Biochemist: The target is a DUF3224 domain-containing protein from Pseudonocardiaceae, paired with a 74-residue minibinder.

Target: MIAGMSTTTGRFDLTRWDEDTYHDEHGVRLVAVSVAKAFEGGISGTSTARLLQALAKEGAAAYVGIEHVSAAVDGRSGTFVLQHCAVASDTGRQLTVEVVPNSGSGQLAGISGELTITVSPEGEHTYSFTYELG

Starting binder: MLGVVVNEKKRRLVITDERGEALYFANLTPEGYLDVRLRLGPGSRPLVKRVPVRDFAEAEAYVRRYAAELEARR

Modelled complex:
């Protein structure tokens, strides 16, 4: 039987967002952020992350981040790591959120995939997680 | 085409993509400023514009012009 990509969806809340601005000169602001999330839906559990953000002139911004997830994914429990990379400006935006290779543990050993995040006008976060177990 | 979702009761305007995903959040502050914030990530909404406005109608007009400018750059 072909074991292929699975897709699962849900929502999350931010349960911690602690900012530490460590540079703010010449129109550039750099911020370290400590993040926690609570996931519901196909991913059920929690995560923590550390982000580094840059806010530049003319509304341009970027961040990178590493997020450690402890959760059940479609009923399989384990941990894995997500890497984030984002750039945004008035000409466009790009966000990638991908599983770090070989970061899975427990029933999620061998997991790979990518996560997309949608934000509603009301500010609600929903996700779509497309993944494989290796 | 970019859209604008208006909520006058919450003093908020949101620029959205064609699927309704928020790209920018704009709020009219009690001090008479429209704060336009870019959605960079989950909770990261850096301020990109602060514009003095006299009322919500001016805020809405500004946001619709800004959305049109962004659309022209796509």
């Amino acid at each position: 039987m072909i074991a292929g990509m699975s897709t699962t969806t849900g929502r999350f809340d931010l349960t911690r967002w602690d900012e530490d601005t460590y540079h703010d000169e010449h129109g550039v602001r750099l911020v370290a952020v400590s993040v926690a999330k609570a996931f519901e839906g196909g991913i059920s559990g929690t995560s923590t992350a550390r982000l580094l953000q840059a806010l530049a002139k003319e509304g341009a911004a970027a961040y990178v981040g590493i997020e450690h997830v402890s959760a059940a994914v479609d009923g399989r429990s384990g941990t894995f790591v997500l890497q984030h990379c984002a750039v945004a400006s008035d000409t466009g935006r790009q966000l990638t959120v991908e599983v770090v290779p070989n970061s899975g543990s427990g029933q999620l050993a061998g997991i790979s995939g990518e996560l997309t995040i949608t934000v509603s006008p009301e500010g609600e976060h929903t996700y779509s997680f497309t993944y494989e177990l290796g | 085409m970019l859209g604008v979702v208006v909520n006058e009761k919450k003093r908020r305007l949101v620029i959205t993509d064609e699927r309704g995903e928020a790209l920018y959040f704009a709020n009219l502050t009690p001090e008479g400023y429209l704060d336009v914030r870019l959605r960079l990530g989950p909770g990261s909404r850096p301020l990109v514009k602060r514009v003095p406005v006299r009322d919500f109608a001016e805020a809405e007009a500004y946001v619709r012009r800004y959305a049109a400018e962004l659309e022209a750059r796509r």

What is the site like?

Structural biologist: It is mostly strands, presenting target F12, L14, W17, Y63, R93 and V119, with D90 and P121 in loops. All structures and binding effects here are predicted from modelled interfaces, not measured.

Biochemist: What about P to E at position 42 of the binder?

Structural biologist: Proline rests against target F12 and L14. The replacement is expected to enhance affinity, making this design the incumbent. Glutamate meets target W17, forms a salt bridge with K37, and hydrogen-bonds to H84 and, through its backbone, H125. These polar links probably help.

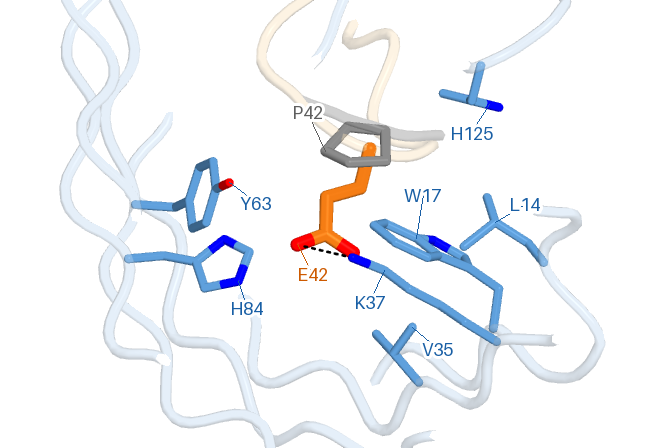
P to E at position 42, old side chain gray and new orange, with target W17, K37, H84 and H125 in blue. In every panel, a dashed line is a polar contact in that particular model; a bond that most other predictions lack is treated as absent in the text.

Biochemist: And E to D at position 42, shortening the partner of target K37?

Structural biologist: The modelled interaction gets weaker. Aspartate touches target F12, K37 and H84 without the salt bridge or hydrogen bonds, perhaps for lack of reach. Glutamate stays.

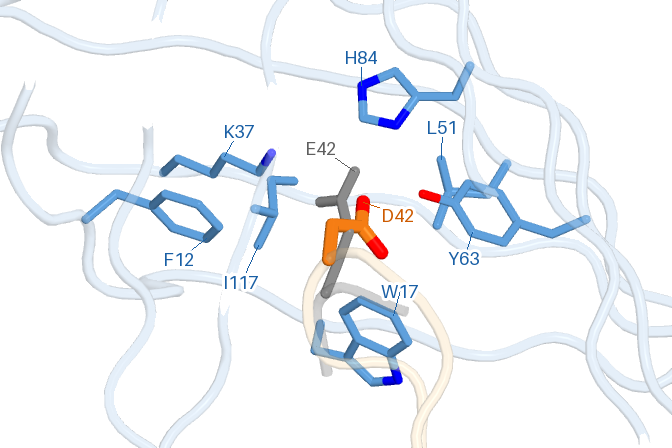
E to D at position 42, near target F12, K37 and H84.

Biochemist: R to N at position 12, with E to Q at position 42?

Structural biologist: Arginine grazes target P121 and E122, while glutamate pairs with K37. The calculation disfavors this design. Asparagine makes no lasting contact, and glutamine trades the salt bridge for a hydrogen bond. Either replacement could be responsible.

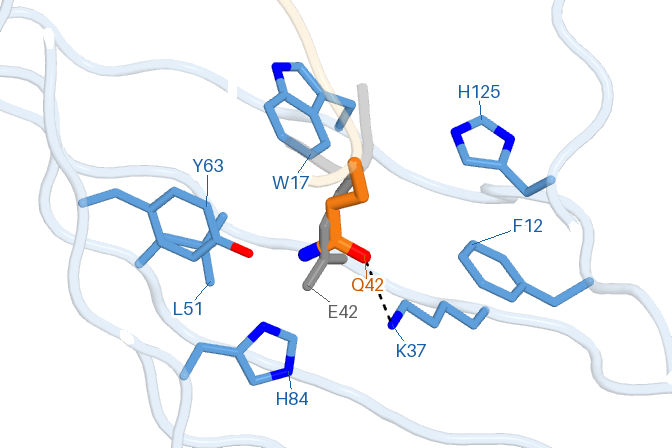
E to Q at position 42, near target W17, K37 and H125.

Biochemist: A to K at position 22, with Y to W at position 24?

Structural biologist: Alanine sits against target V119, their backbones hydrogen-bonded; tyrosine brushes S89, D90 and R93. The pair is expected to reduce affinity sharply. No reliable binding arrangement emerges, possibly because of added bulk at either position.

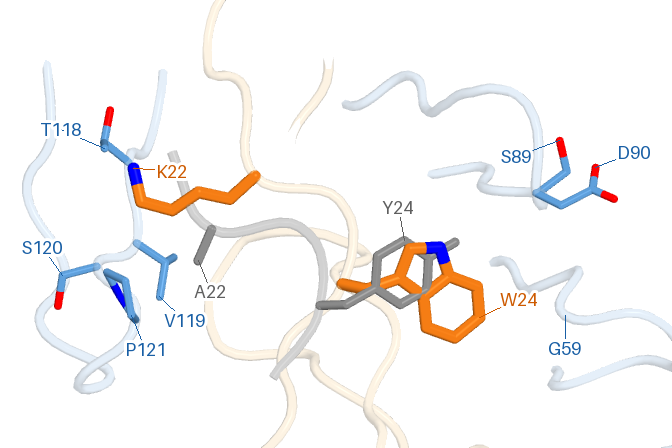
A to K at position 22 and Y to W at position 24, with target S89, D90 and V119.

Biochemist: F to L at position 25?

Structural biologist: This strand residue lies against target V119, P121 and G123. The modelled interaction weakens. Leucine keeps no steady contact, suggesting that it cannot span the gap the ring fills.

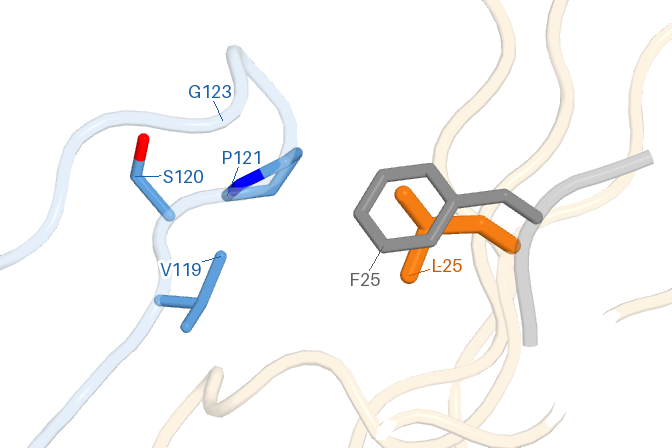
F to L at position 25, with target V119, P121 and G123.

Biochemist: E to D at position 21, with G to Y at position 41?

Structural biologist: Both are in loops: glutamate touches target T118, and glycine skims W17 and Y63. The calculation favors this design, which becomes the incumbent. Aspartate adds a hydrogen bond to the target's V119 backbone, and tyrosine settles against Y63 and H84. Either gain could explain it.

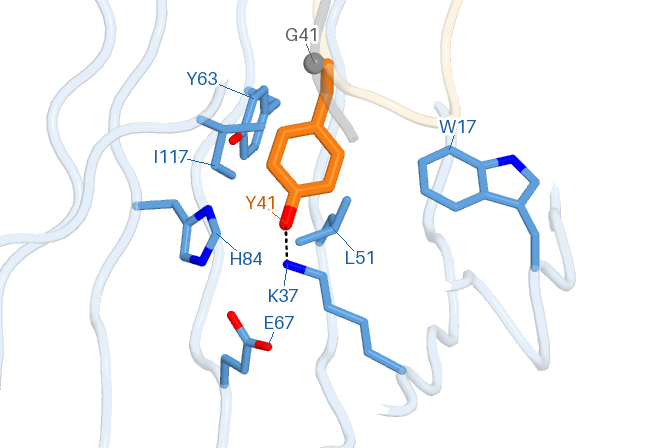
G to Y at position 41, near target W17, Y63 and H84.

Biochemist: R to Y at position 45?

Structural biologist: This loop arginine hardly reaches target V119 and G123. Predicted affinity is essentially unchanged, so the incumbent stands. Tyrosine is similarly peripheral, grazing target V119 and H125, and binder E42 loses its salt bridge.

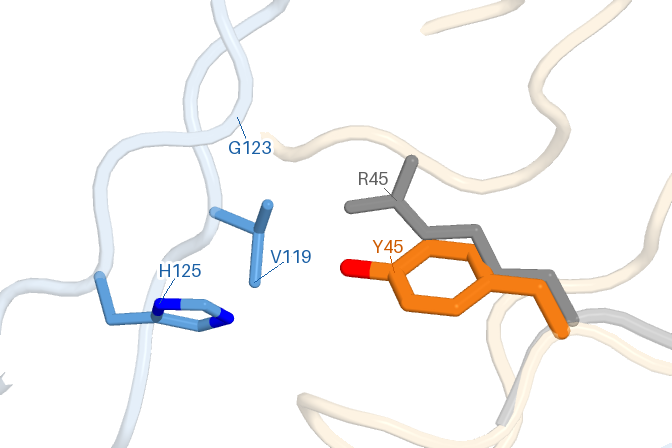
R to Y at position 45, near target V119, G123 and H125.

Biochemist: A to Y at position 22, with Y to F at position 41?

Structural biologist: Alanine adjoins target V119; tyrosine contacts Y63 and H84. The design is strongly disfavored by the calculation and has no dependable placement. Crowding at 22 is plausible, but cannot be separated from losing the hydroxyl at 41.

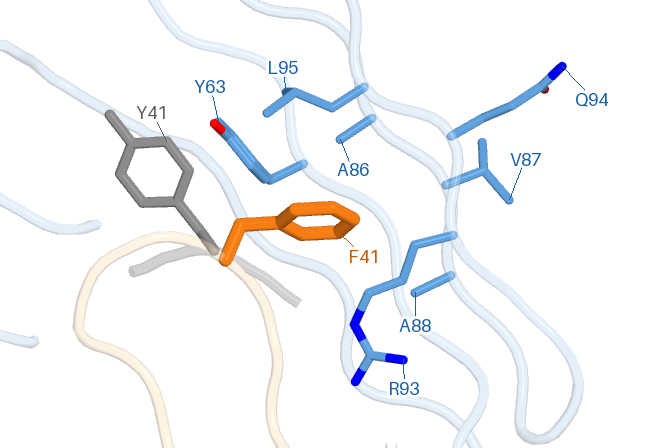
Y to F at position 41, with target Y63, A86 and R93.

Biochemist: R to Y at position 45 again, now with Y to F at position 62?

Structural biologist: Arginine skims target V119 and G123, while binder Y62, in the helix, has no stable target contact. The modelled interaction gets stronger, and both replacements carry forward. Binder Y45 remains marginal, F62 stays off the interface, and E42 again loses its salt bridge. Since Y45 alone is neutral, F62 or the combination seems to matter, though the contacts do not explain how.

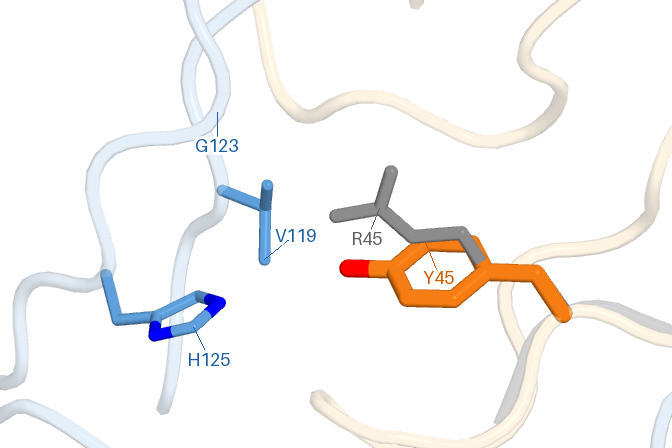
R to Y at position 45, beside target V119, G123 and H125.

Biochemist: D to K at position 21?

Structural biologist: Aspartate touches target T118 and bonds to the V119 backbone. Lysine is expected to reduce affinity greatly, and the binder cannot be placed with confidence. A long, positive side chain presumably cannot substitute for a hydrogen-bond acceptor.

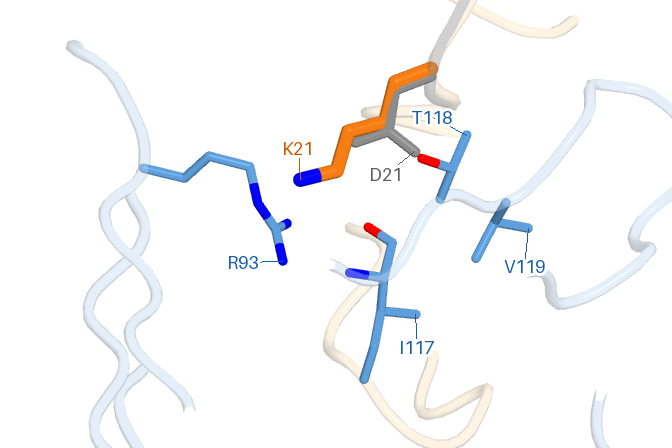
D to K at position 21, laid onto the earlier design's pose beside target R93, T118 and V119.

Biochemist: A to F at position 22, with L to Y at position 40?

Structural biologist: Alanine meets target V119, and the loop leucine covers A61, A62 and Y63. The modelled interaction gets far weaker, with no trustworthy arrangement. Either ring might be too large.

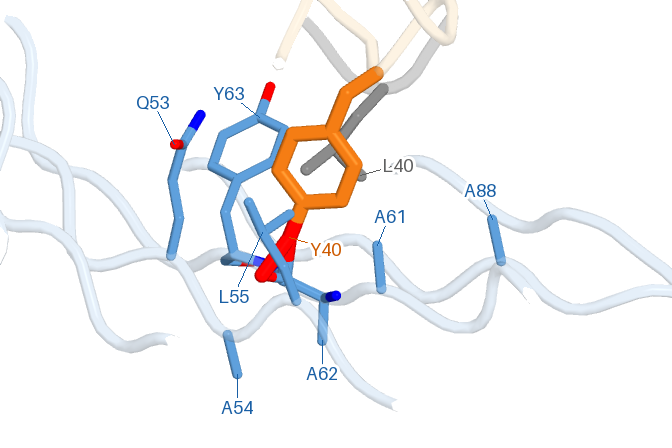
L to Y at position 40, with target A61, A62 and Y63.

Biochemist: A to H at position 22 alone, at that contact with target V119?

Structural biologist: The calculation strongly disfavors it, again leaving the placement uncertain. This isolates position 22, where close backbone pairing probably leaves little room for a ring.

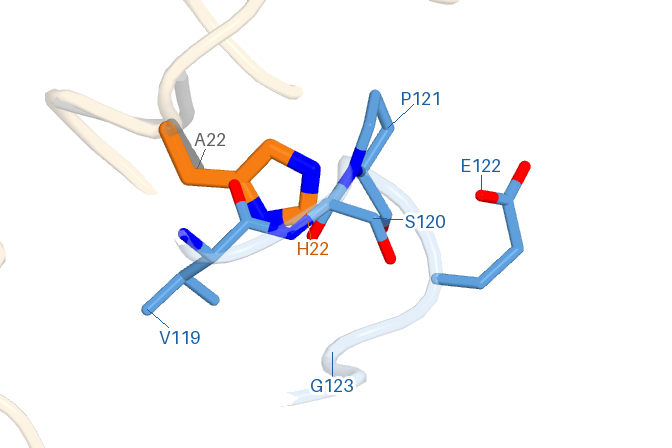
A to H at position 22, laid onto the earlier design's pose beside target V119, S120 and P121.

Biochemist: V to D at position 5?

Structural biologist: Valine, in the first strand, touches target P121. The modelled interaction stays about the same, and valine remains. Aspartate keeps that contact, suggesting a tolerant position.

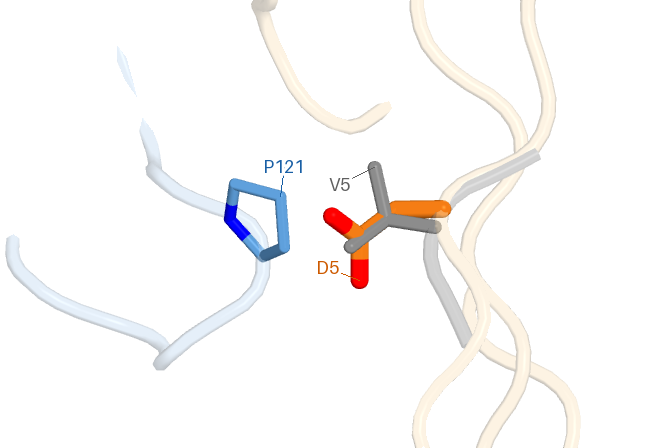
V to D at position 5, beside target P121.

Biochemist: E to V at position 42?

Structural biologist: In the incumbent, glutamate now lies against target F12, L14, I117 and H125, without its salt bridge. Valine is expected to enhance affinity and is kept. It contacts target F12, L14 and H125. With binder Y41 alongside, this position apparently faces a greasier patch, where valine suits better than an unpaired charge.

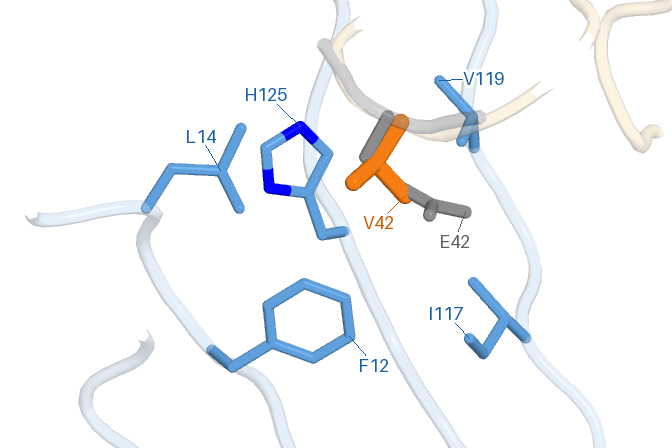
E to V at position 42, near target F12, L14 and H125.

Biochemist: A to L at position 22, with R to H at position 74?

Structural biologist: Alanine pairs with target V119, and the terminal arginine brushes T91. The calculation disfavors the design. Leucine preserves the backbone bond and histidine remains peripheral, but binder R12 loses a hydrogen bond to target P121, and binder F25 loses its packing against target V119 and P121. Leucine may displace its neighbors, although its effect is not isolated.

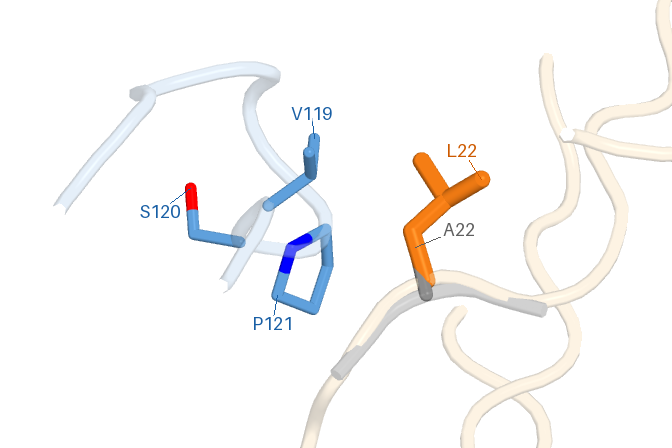
A to L at position 22, near target V119, S120 and P121.

Biochemist: R to K at position 12, with Y to I at position 41?

Structural biologist: Arginine bonds to the target's P121 backbone. Tyrosine now nestles among target W17, L51, Y63 and H84 and hydrogen-bonds to K37. The modelled interaction gets weaker. Lysine has no persistent contact, and isoleucine retains only target W17 and Y63. Both losses may contribute.

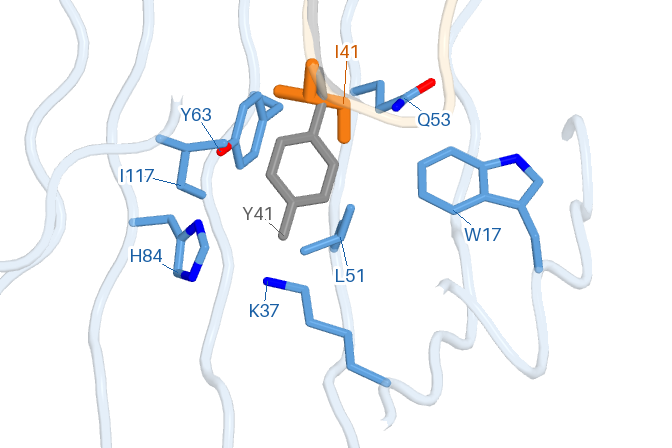
Y to I at position 41, near target W17, K37, Y63 and H84.

Biochemist: R to N at position 39?

Structural biologist: This loop arginine touches target V119 and bonds through its backbone to R93, despite their like charges. The replacement is expected to reduce affinity. Asparagine keeps both contacts without the repulsion, but binder D21 loses its bond to target V119, and binder Y41 shifts from target W17 toward R93. That rearrangement may outweigh the relief.

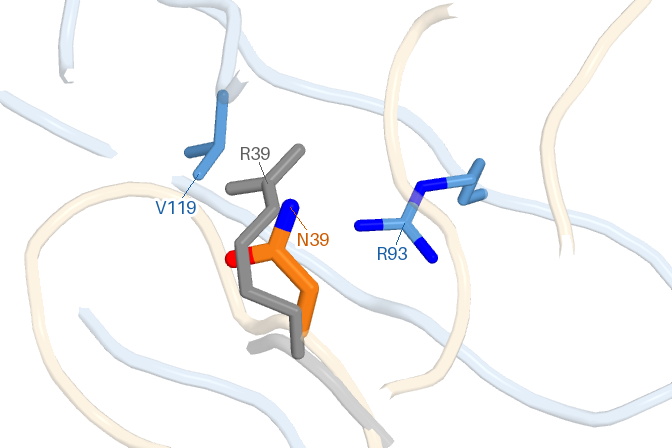
R to N at position 39, near target R93 and V119.

Biochemist: S to Y at position 44?

Structural biologist: This loop serine touches target W17 and hydrogen-bonds to Q53. Tyrosine is disfavored by the calculation. It lies against target W17, E19 and Q53, but the extra packing apparently does not repay the lost bond.

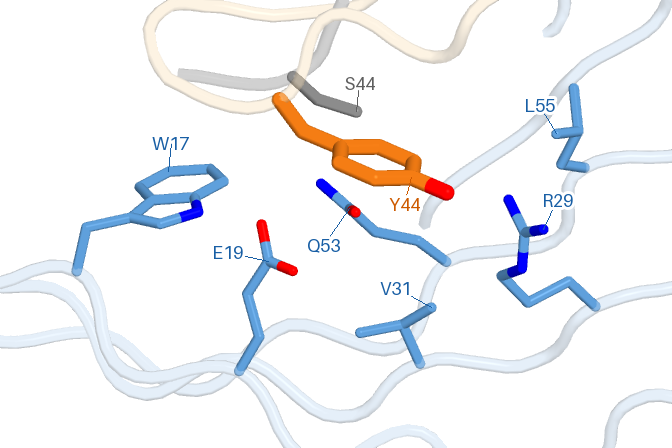
S to Y at position 44, near target W17, E19 and Q53.

Biochemist: Which design is best overall?

Structural biologist: The incumbent carrying D21, Y41, V42, Y45 and F62. Its interface is confidently modelled, and its predicted binding is far stronger than the starting design's.

Final binder: MLGVVVNEKKRRLVITDERGDALYFANLTPEGYLDVRLRLYVGSYPLVKRVPVRDFAEAEAFVRRYAAELEARR

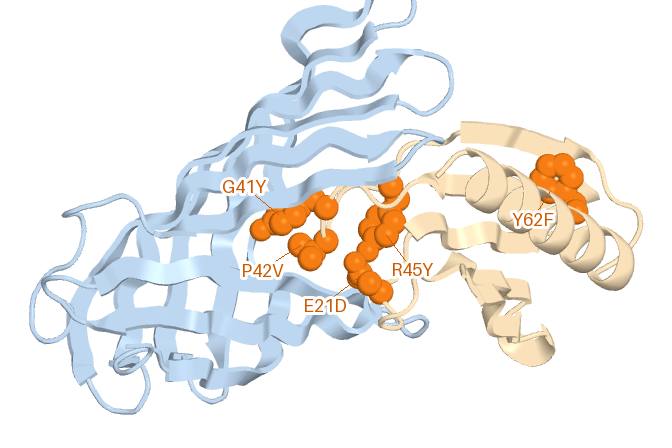
The final complex, target pale blue and binder pale orange, with side chains that differ from the start as orange spheres.

Biochemist: So what does this target want from a binder?

Structural biologist: The predictions favor two main contact regions. Along target T118 to P121, they favor a binder with a hydrogen-bond acceptor such as aspartate at 21, a small alanine pairing backbones at 22, and a phenylalanine ring at 25.

Across the target's strands, they favor a binder loop with arginine at 39, leucine at 40, tyrosine at 41 offering both ring and hydroxyl, and a small hydrogen-bonding serine at 44. Position 42 appears to depend on context: glutamate while it reaches target K37, valine once it faces F12 and L14.

They argue against bulk at binder positions 22 and 44, lysine at 21, leucine at 25, and removing an apparent charge clash at 39 at the expense of neighboring contacts.